# An antibody Fv against Intracellular protease 1

## The target surface

The antibody covers a patch of Intracellular protease 1 formed by the exposed face of a helix and the loops beside it. Lysines and acidic side chains crowd this surface, interspersed with nonpolar groups. All structures and effects described here come from computation, and none has been confirmed by experiment.

Target sequence: MKKVMILIENLFDEQELIYPYHRLREDFEVVLVGSKKDEAYKSKAGFSLKSDLASEEINPEEYEALFIPGGFSPDYMRRTEATVNLVKMFIKTGKPVAAICHGPWMLASADAIKDKEVTSFFSIKNDMIHAGGIWIDKEVVVSDNILTSRNPGDLPALMKKIVEMI

Starting design: VH: QVQLQQPGAELVQPGTSVRLSCKASGYTFTEYFMHWVKQRPGQGLEWIGEIYPKLGKANYNEKFKTKATLTVDKSSSTAYMQLSSLTSEDSAVYYCTRERSVTNYFAYWGQGTLVTVSA VL: DIQMTQSPASLSASVGETVTITCRASGNIYKSLAWYQQKQGKSPQLLVYNAKRLMDGVPSRFSGSESGTQYSLKINSLQPEDFGSYYCQHYRQLPLTFGSGTKLELK

Computed backbone of the complex, before any changes:
């Protein structure tokens, strides 16, 4: 069975992690990847999930896709150099990478935005533009192997598209 | 200004090895993958592989996995490719090239090193 | 692996003509396609990325398009500096592969 990754950190959006988690489990083995192995992380509403592995342990060749949920969690993710390096290395494989809401902050930290069409939560539009991106107001924006979406309302379209590309 | 400097030519004998260099300047060497591309005379371009200088990790085209070895020297901002067990099939121009950002298309190219394998 | 089938292998044209070069991917590459120009004795130069996006400084007479798995580079009103070889390259996944090239020659 193909394996896929979802990044996890404190203050994740419940909808943007939990729905993709279970949607992807319909077809794939899903691995939750945090800054630490077996660490409990809390969502914005206090829901708790444990990571399976730490970013530093990941061999990108073993995985078929990467999903980056939003909330405030991307701000914590980008503080961990191993997580930023993982995102950068995984983008380089050409396999699908999806980021929703504030998740595109991780793409900016990985220097993956320049001259790409992207979207995001509206409040970080200027961050994407200043990182060199072309911000598009659409529910799913695909550029190279990178998929971006704006908010939880976009999740059905985003998940349909990433599953198609795996 | 991003610059990738390569020696112009290498004349080598069959059965030997050669190490090609690519000296980088004008950017933070460790933050961008370096790629290597082969071009035989009158033929197209072939991707050999890539290396991430920060971690020293390389990915190879399976076709070149036993032919090429990619390394870096972070202190001198230099990427290297060693070609082993040289044959006439290895006679080509070899480019180092850098991605534009974290992508797999190439905005910056060295001038290429012409490797000639002759008895 | 994804293969790129490029055509034509060579093309003769006059200054002022419009030409089209095509590449077909053996699988879906989702616009992960670049075009390069290589002049005799020089390194390749990136012209187009993401199938349609021109690099800064590339004249607007160049344009990229796609239909399914087929990608095209069109050059309107050829100029003397446009003659040389052209290559497509996908970057959907590793390994990266190039088309076999199109040599564009002055008629």
């Amino acid at each position: 069975m193909k394996k896929v990754m979802i990044l996890i950190e404190n203050l994740f959006d419940e909808q943007e992690l939990i729905y993709p988690y279970h949607r992807l489990r319909e077809d794939f083995e899903v691995v939750l990847v945090g800054s630490k192995k077996d660490e409990a992380y809390k969502s914005k509403a206090g829901f708790s999930l444990k990571s399976d592995l730490a970013s530093e342990e990941i061999n990108p060749e073993e995985y078929e896709a990467l999903f980056i949920p939003g909330g405030f969690s991307p701000d914590y993710m980008r503080r961990t150099e191993a997580t930023v390096n993982l995102v950068k290395m995984f983008i380089k494989t050409g396999k699908p990478v999806a980021a929703i809401c504030h998740g595109p902050w991780m793409l900016a930290s990985a220097d993956a935005i320049k001259d790409k069409e992207v979207t995001s939560f509206f409040s970080i539009k200027n961050d994407m533009i200043h990182a060199g991106g072309i911000w598009i107001d659409k529910e799913v924006v695909v550029s190279d192997n990178i998929l971006t979406s704006r908010n939880p309302g976009d999740l059905p379209a985003l998940m349909k598209k990433i599953v198609e590309m795996i | 200004q991003v610059q990738l400097q390569q020696p112009g030519a290498e004349l080598v004998q069959p059965g030997t090895s050669v190490r090609l260099s690519c000296k980088a300047s004008g950017y933070t060497f460790t933050e961008y993958f370096m790629h290597w591309v082969k071009q035989r005379p009158g033929q197209g371009l072939e991707w050999i592989g890539e290396i991430y200088p920060k971690l020293g990790k390389a990915n190879y085209n399976e076709k070149f996995k036993t032919k090429a070895t990619l390394t870096v020297d972070k202190s001198s901002s230099t990427a290297y490719m060693q070609l082993s067990s040289l044959t006439s099939e290895d006679s080509a121009v070899y480019y180092c090239t850098r991605e534009r950002s974290v992508t797999n298309y190439f905005a910056y190219w060295g001038q290429g090193t012409l490797v000639t394998v002759s008895a | 692996d994804i293969q790129m089938t490029q055509s034509p292998a060579s093309l003769s044209a006059s200054v002022g003509e419009t030409v089209t070069i095509t590449c077909r991917a053996s699988g879906n590459i989702y616009k992960s396609l670049a075009w390069y120009q290589q002049k005799q004795g020089k390194s390749p130069q990136l012209l187009v990325y993401n199938a349609k996006r021109l690099m800064d400084g590339v004249p607007s007479r160049f344009s990229g398009s796609e239909s399914g798995t087929q990608y095209s580079l069109k050059i309107n009103s050829l100029q003397p500096e446009d003659f040389g070889s052209y290559y497509c390259q996908h970057y959907r996944q590793l390994p990266l592969t190039f088309g076999s090239g199109t040599k564009l020659e002055l008629k």

Numbering runs sequentially along each chain. The prefixes H: and L: mark the antibody's heavy and light chains, and residues without a prefix belong to the target. Each round makes one change to the current lead, the best design so far.

## The heavy-chain loops along the helix

Round 1 introduces H:p.Val102Ala in CDR-H3, which is expected to give a far weaker binder. The valine nestles among Lys88, Ile91, Lys92, Asp111 and Ala112, and its backbone hydrogen-bonds to Asp111 and Lys116. With alanine, the complex cannot be modelled reliably. A lone methyl group probably leaves this recess underfilled, and the starting design remains the lead.

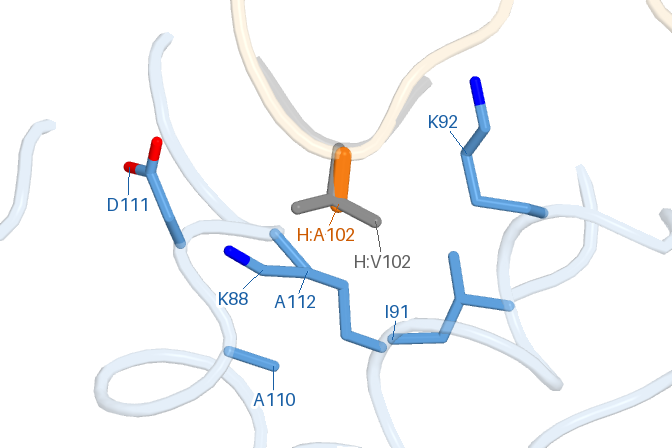
H:p.Val102Ala near Ile91, Lys92 and Asp111, with the old side chain in gray, the new one in orange and target residues in blue. In every panel, a dashed line is a polar contact in that particular model; the text counts only contacts that most of the models share.

In round 2, H:p.His35Asp in CDR-H1 is predicted to bind better and becomes the current lead. The histidine hydrogen-bonds to Lys92, whereas the aspartate only grazes it, so direct contact does not explain the gain. Lys92 already forms salt bridges with H:Glu50 and H:Glu99, and more negative charge nearby may suit it even at a distance.

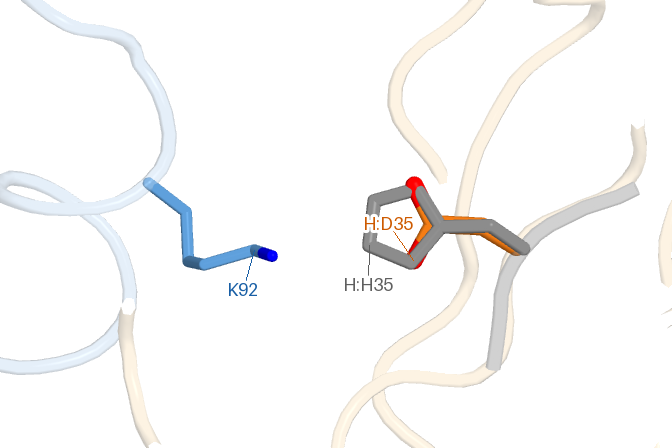
H:p.His35Asp beside Lys92.

H:p.Phe33Leu, the CDR-H1 change of round 3, is predicted to destabilize the complex severely. The phenylalanine lies against Met89 and Lys92, and its replacement yields no dependable binding geometry. Leucine is also hydrophobic, but it may lack the broad, flat face needed to cover both side chains. Phenylalanine stays.

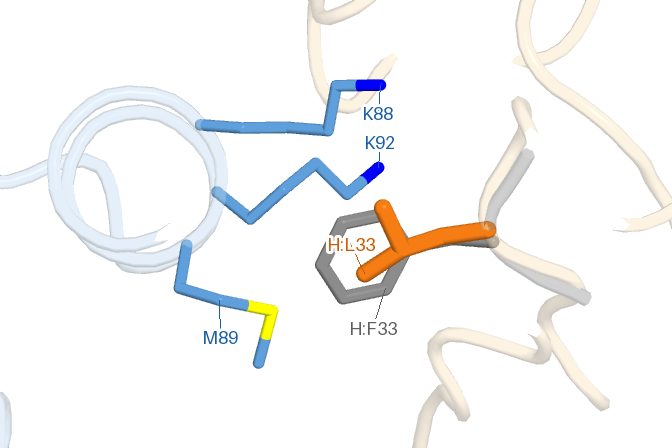
H:p.Phe33Leu with Lys88, Met89 and Lys92.

Round 4 tests H:p.Asn104Tyr in CDR-H3, and the design is predicted to bind much worse. The asparagine rests against Lys92 and hydrogen-bonds to both its side chain and its backbone. The tyrosine variant has no trustworthy placement on the target and is dropped. A bulky ring probably cannot reproduce the close fit of the small amide.

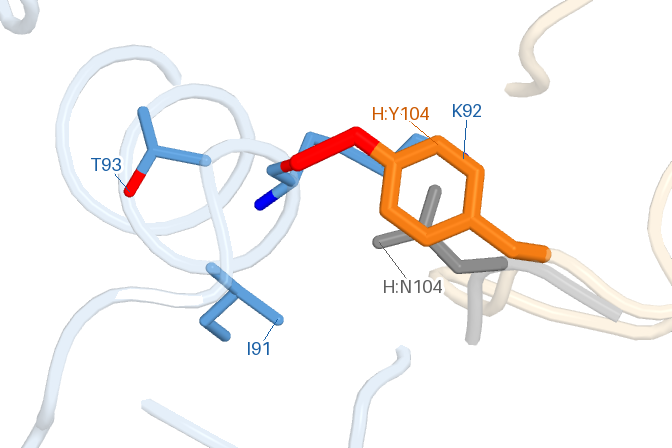
H:p.Asn104Tyr with Ile91, Lys92 and Thr93.

## CDR-L3 and the heavy-chain core

Round 5 brings L:p.Leu94Arg in CDR-L3, which is expected to make a much stronger binder. The leucine touches Thr93 and shares a backbone hydrogen bond with it. Arginine gives up that bond but keeps the contact, and its long, positive side chain reaches Glu61 to form a salt bridge. Elsewhere, H:Asp35 now pairs with Lys92, and H:Tyr32 and H:Ser101 settle against Asp111, while the contacts of H:Val102 with Lys116 and L:Tyr30 with Met165 disappear. The new charge pairs plausibly outweigh these losses. This design, carrying H:Asp35 and L:Arg94, is now the current lead.

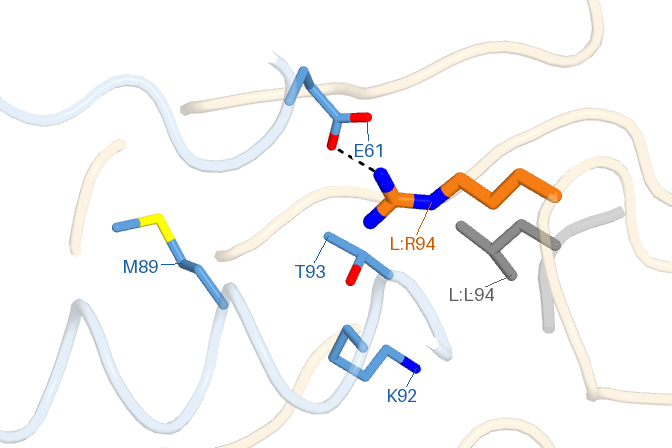
L:p.Leu94Arg with Glu61, Met89, Lys92 and Thr93.

H:p.Val102His, in round 6, is computed to be strongly unfavorable. Histidine touches and hydrogen-bonds to Asp111 but loses the valine's contacts with Lys88, Ile91, Lys92 and Ala112. The hydrogen bonds from H:Glu31 to Lys88 and H:Tyr52 to Asn85 also go. A larger, polar ring seems to fit the recess poorly, so valine is retained.

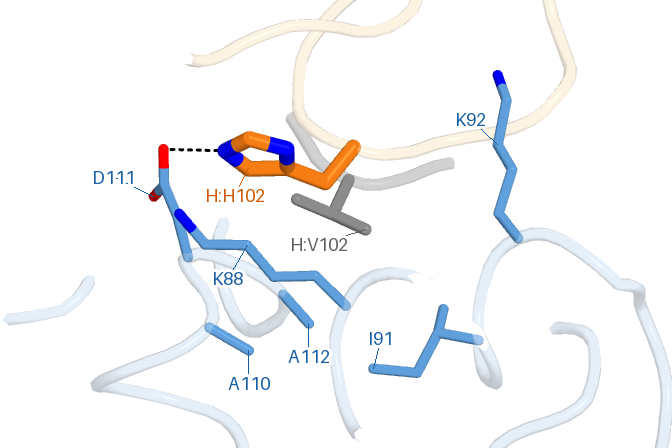
H:p.Val102His among Lys88, Ile91, Lys92, Asp111 and Ala112.

With H:p.Arg100Asn in CDR-H3, round 7 gives a design predicted to bind far worse. Arginine lies along Asp115 and forms a salt bridge with it, despite the like charge of nearby Lys114. The shorter, neutral asparagine makes no lasting contact. New hydrogen bonds from L:Ser32 to Asp144 and L:Tyr49 to Asp115 apparently cannot compensate, and the change is discarded.

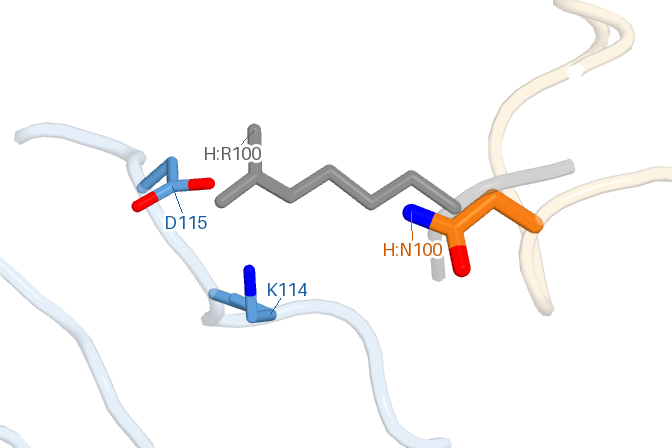
H:p.Arg100Asn with Lys114 and Asp115.

Round 8 repeats H:p.Phe33Leu, now alongside L:Arg94, and a much weaker binder is again expected. Without the ring over Met89 and Lys92, the position of the antibody is once more uncertain. The added salt bridge to Glu61 does not appear to make that ring dispensable, and the lead keeps it.

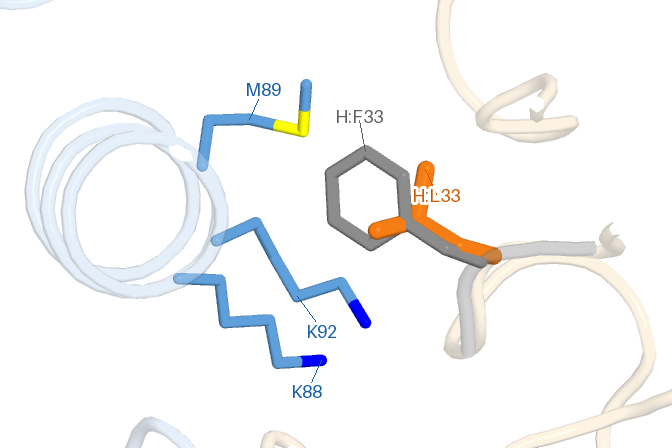
H:p.Phe33Leu shown against Lys88, Met89 and Lys92.

In round 9, H:p.Ser101Ala in CDR-H3 is computed to be essentially neutral. Serine touches Asp111, and alanine preserves that contact while also meeting Lys114. The hydroxyl therefore seems to contribute little. With no clear gain, the current lead keeps its serine.

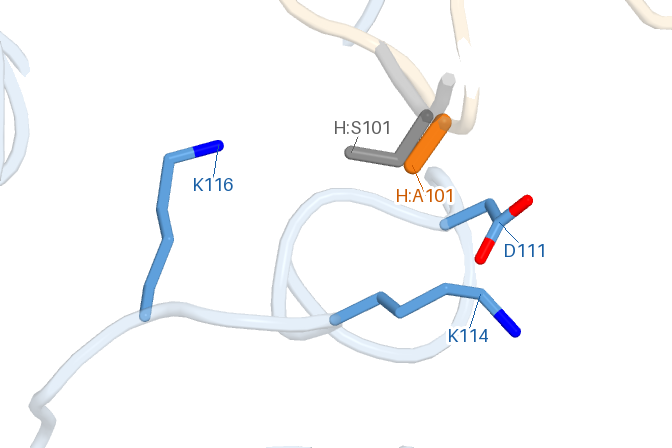
H:p.Ser101Ala with Asp111, Lys114 and Lys116.

H:p.Glu99Asp, tried in CDR-H3 in round 10, leaves predicted binding about the same. The shorter acid no longer lies against Lys92 but still forms the salt bridge, although H:Glu50 loses its own bridge to that lysine. Charge appears to matter more than length at H:99. The change is not carried forward.

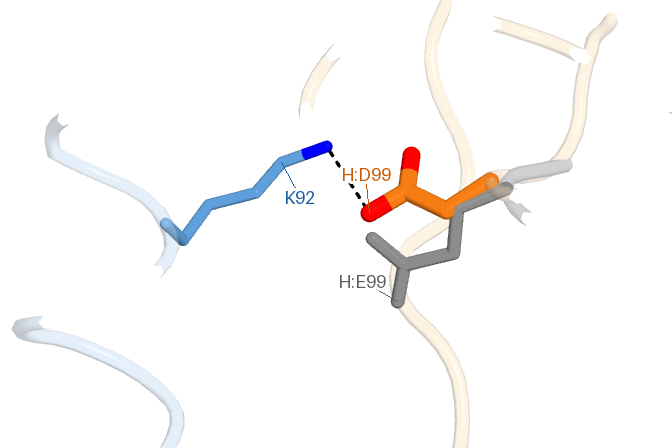
H:p.Glu99Asp beside Lys92.

Round 11 makes the change H:p.Arg100Asp, which is predicted to destabilize the complex greatly. No reliable arrangement of the partners emerges. Reversing the charge removes the salt bridge partner of Asp115 and would put an acid near another acid. Any attraction to Lys114 seems insufficient, and arginine stays.

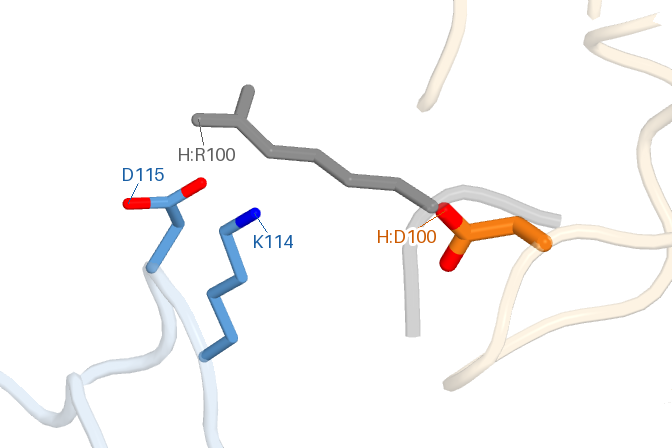
H:p.Arg100Asp with Lys114 and Asp115.

H:p.Arg100Leu follows in round 12 and is expected to give a weaker binder, so it too is set aside. Leucine holds no consistent contact with the target, and H:Glu31 and H:Tyr52 lose interactions with Lys88. The penalty is smaller than for asparagine or aspartate, for reasons the contacts leave unclear. All of these replacements lack the reach and positive charge that probably suit arginine to Asp115.

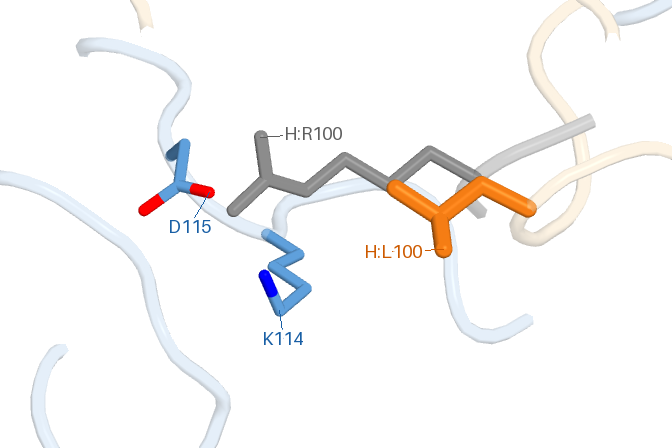
H:p.Arg100Leu with Lys114 and Asp115.

## The Asp144 loop and the helix flanks

Round 13 introduces L:p.Tyr91His in CDR-L3, with little effect on predicted binding. Tyrosine leans on Asp144 and hydrogen-bonds to it, while histidine has no persistent target contact. L:Ser32 picks up a hydrogen bond to Asp144, which may offset the loss. Farther away, H:Tyr32 releases Asp111 and H:Asp35 loses its salt bridge to Lys92, while H:Ser101 gains a bond to the Asp111 backbone. The current lead is unchanged.

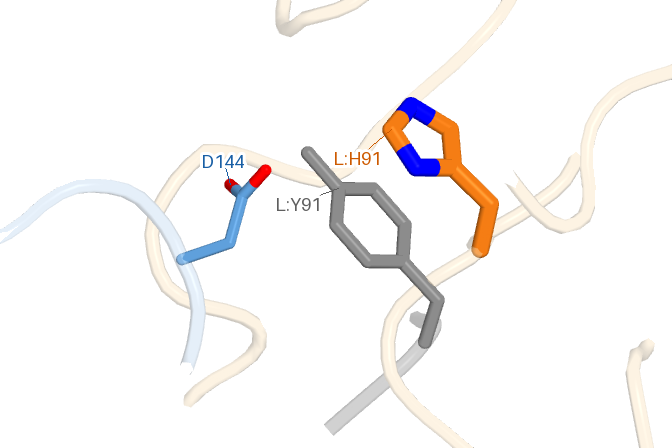
L:p.Tyr91His beside Asp144.

In round 14, H:p.Val102Tyr is predicted to bind far worse and is not adopted. The valine's contacts around Ile91 and Ala112 give way to a complex that cannot be placed with confidence. Taken with alanine and histidine, this suggests a recess closely matched to a compact, branched, nonpolar side chain.

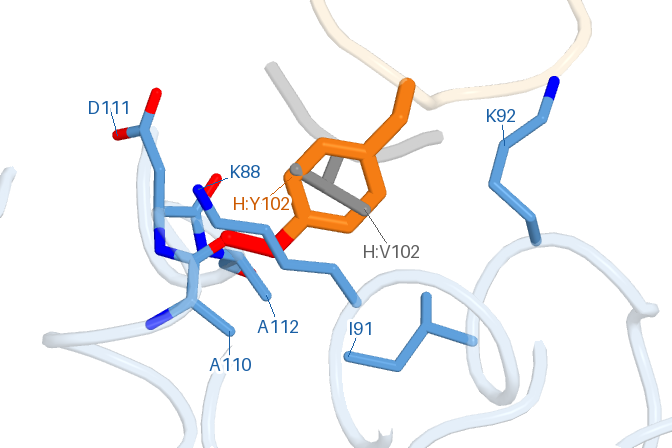
H:p.Val102Tyr among Lys88, Ile91, Lys92, Asp111 and Ala112.

L:p.Arg92His, the CDR-L3 change of round 15, is computed to be unfavorable. Arginine hydrogen-bonds to the backbone of Gly94, whereas histidine merely brushes Gly94 and Asp144. H:Tyr32 and H:Asp35 also lose contacts, but the same losses carry no net cost in round 13. The likelier cause is that histidine is too short to keep the Gly94 bond, and the lead retains arginine.

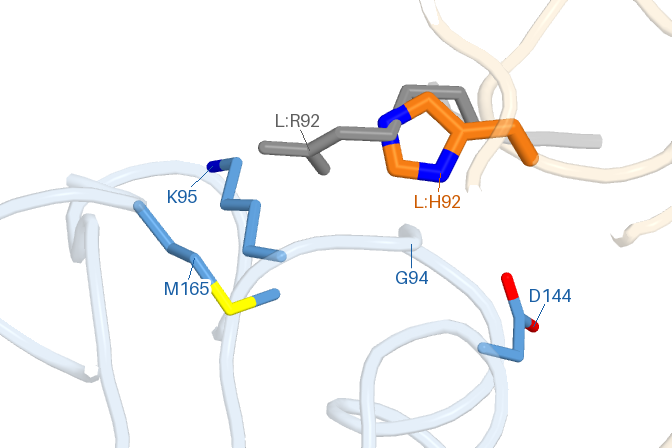
L:p.Arg92His with Gly94, Lys95, Asp144 and Met165.

Round 16 tests L:p.Tyr91Glu, and a far weaker binder is expected. Glutamate still touches Asp144, but it replaces the tyrosine's hydrogen bond with a close approach of negative charges. H:Tyr105 gains a bond to Asp144, while H:Val102 loses touch with Lys92. Since histidine is tolerated here, repulsion is a better explanation than the loss of tyrosine itself. The change is rejected.

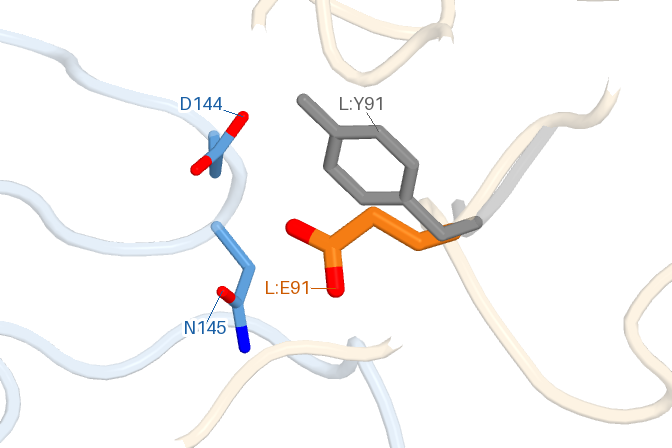
L:p.Tyr91Glu with Asp144 and Asn145.

In round 17, H:p.Lys57Tyr in CDR-H2 is predicted to stabilize the complex and is kept. The lysine makes only glancing contact with Met89. Tyrosine lies against both Pro60 and Met89 and hydrogen-bonds to Glu61. Its ring and hydroxyl appear well matched to a nonpolar patch bordered by an acid, even though H:Glu31 now sits near the like charge of Glu81.

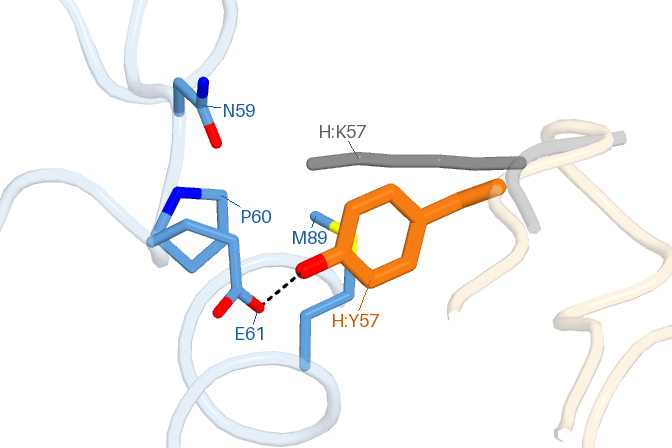
H:p.Lys57Tyr with Asn59, Pro60, Glu61 and Met89.

## The interface as a whole

The best design combines H:p.His35Asp, L:p.Leu94Arg and H:p.Lys57Tyr. It is expected to be a far stronger binder than the starting design, and its interface is modelled with confidence.

Final design: VH: QVQLQQPGAELVQPGTSVRLSCKASGYTFTEYFMDWVKQRPGQGLEWIGEIYPKLGYANYNEKFKTKATLTVDKSSSTAYMQLSSLTSEDSAVYYCTRERSVTNYFAYWGQGTLVTVSA VL: DIQMTQSPASLSASVGETVTITCRASGNIYKSLAWYQQKQGKSPQLLVYNAKRLMDGVPSRFSGSESGTQYSLKINSLQPEDFGSYYCQHYRQRPLTFGSGTKLELK

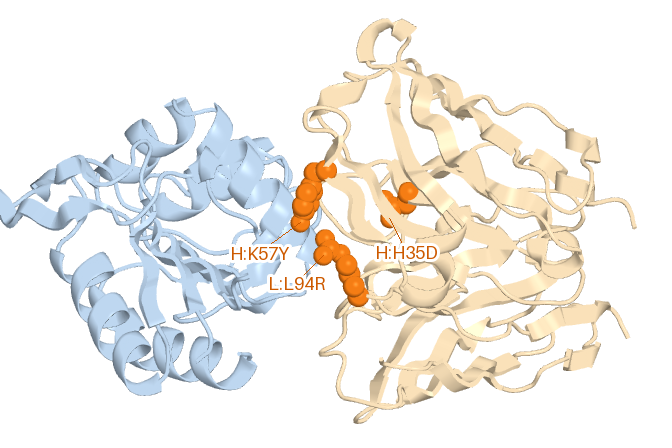
The whole final complex, with the target in pale blue, the binder in pale orange and the side chains that differ from the start as orange spheres.

The predictions favor a binder built around Lys92, with acids at H:35 and H:99, an aromatic ring at H:33 that also covers Met89, and a small amide at H:104. Next to them, the recess by Ile91 and Ala112 prefers valine at H:102 to the smaller and larger residues tried. Toward the edges, the models favor arginine at H:100 for Asp115, at L:94 for Glu61 and at L:92 for the Gly94 backbone, together with tyrosine at H:57 over Pro60 and Met89.

There is some latitude for alanine at H:101, aspartate at H:99 and histidine at L:91. The predictions weigh against resizing H:Val102, adding bulk at H:104, trading the H:33 ring for leucine, giving up the arginines at H:100 and L:92, or placing an acid opposite Asp115 or Asp144.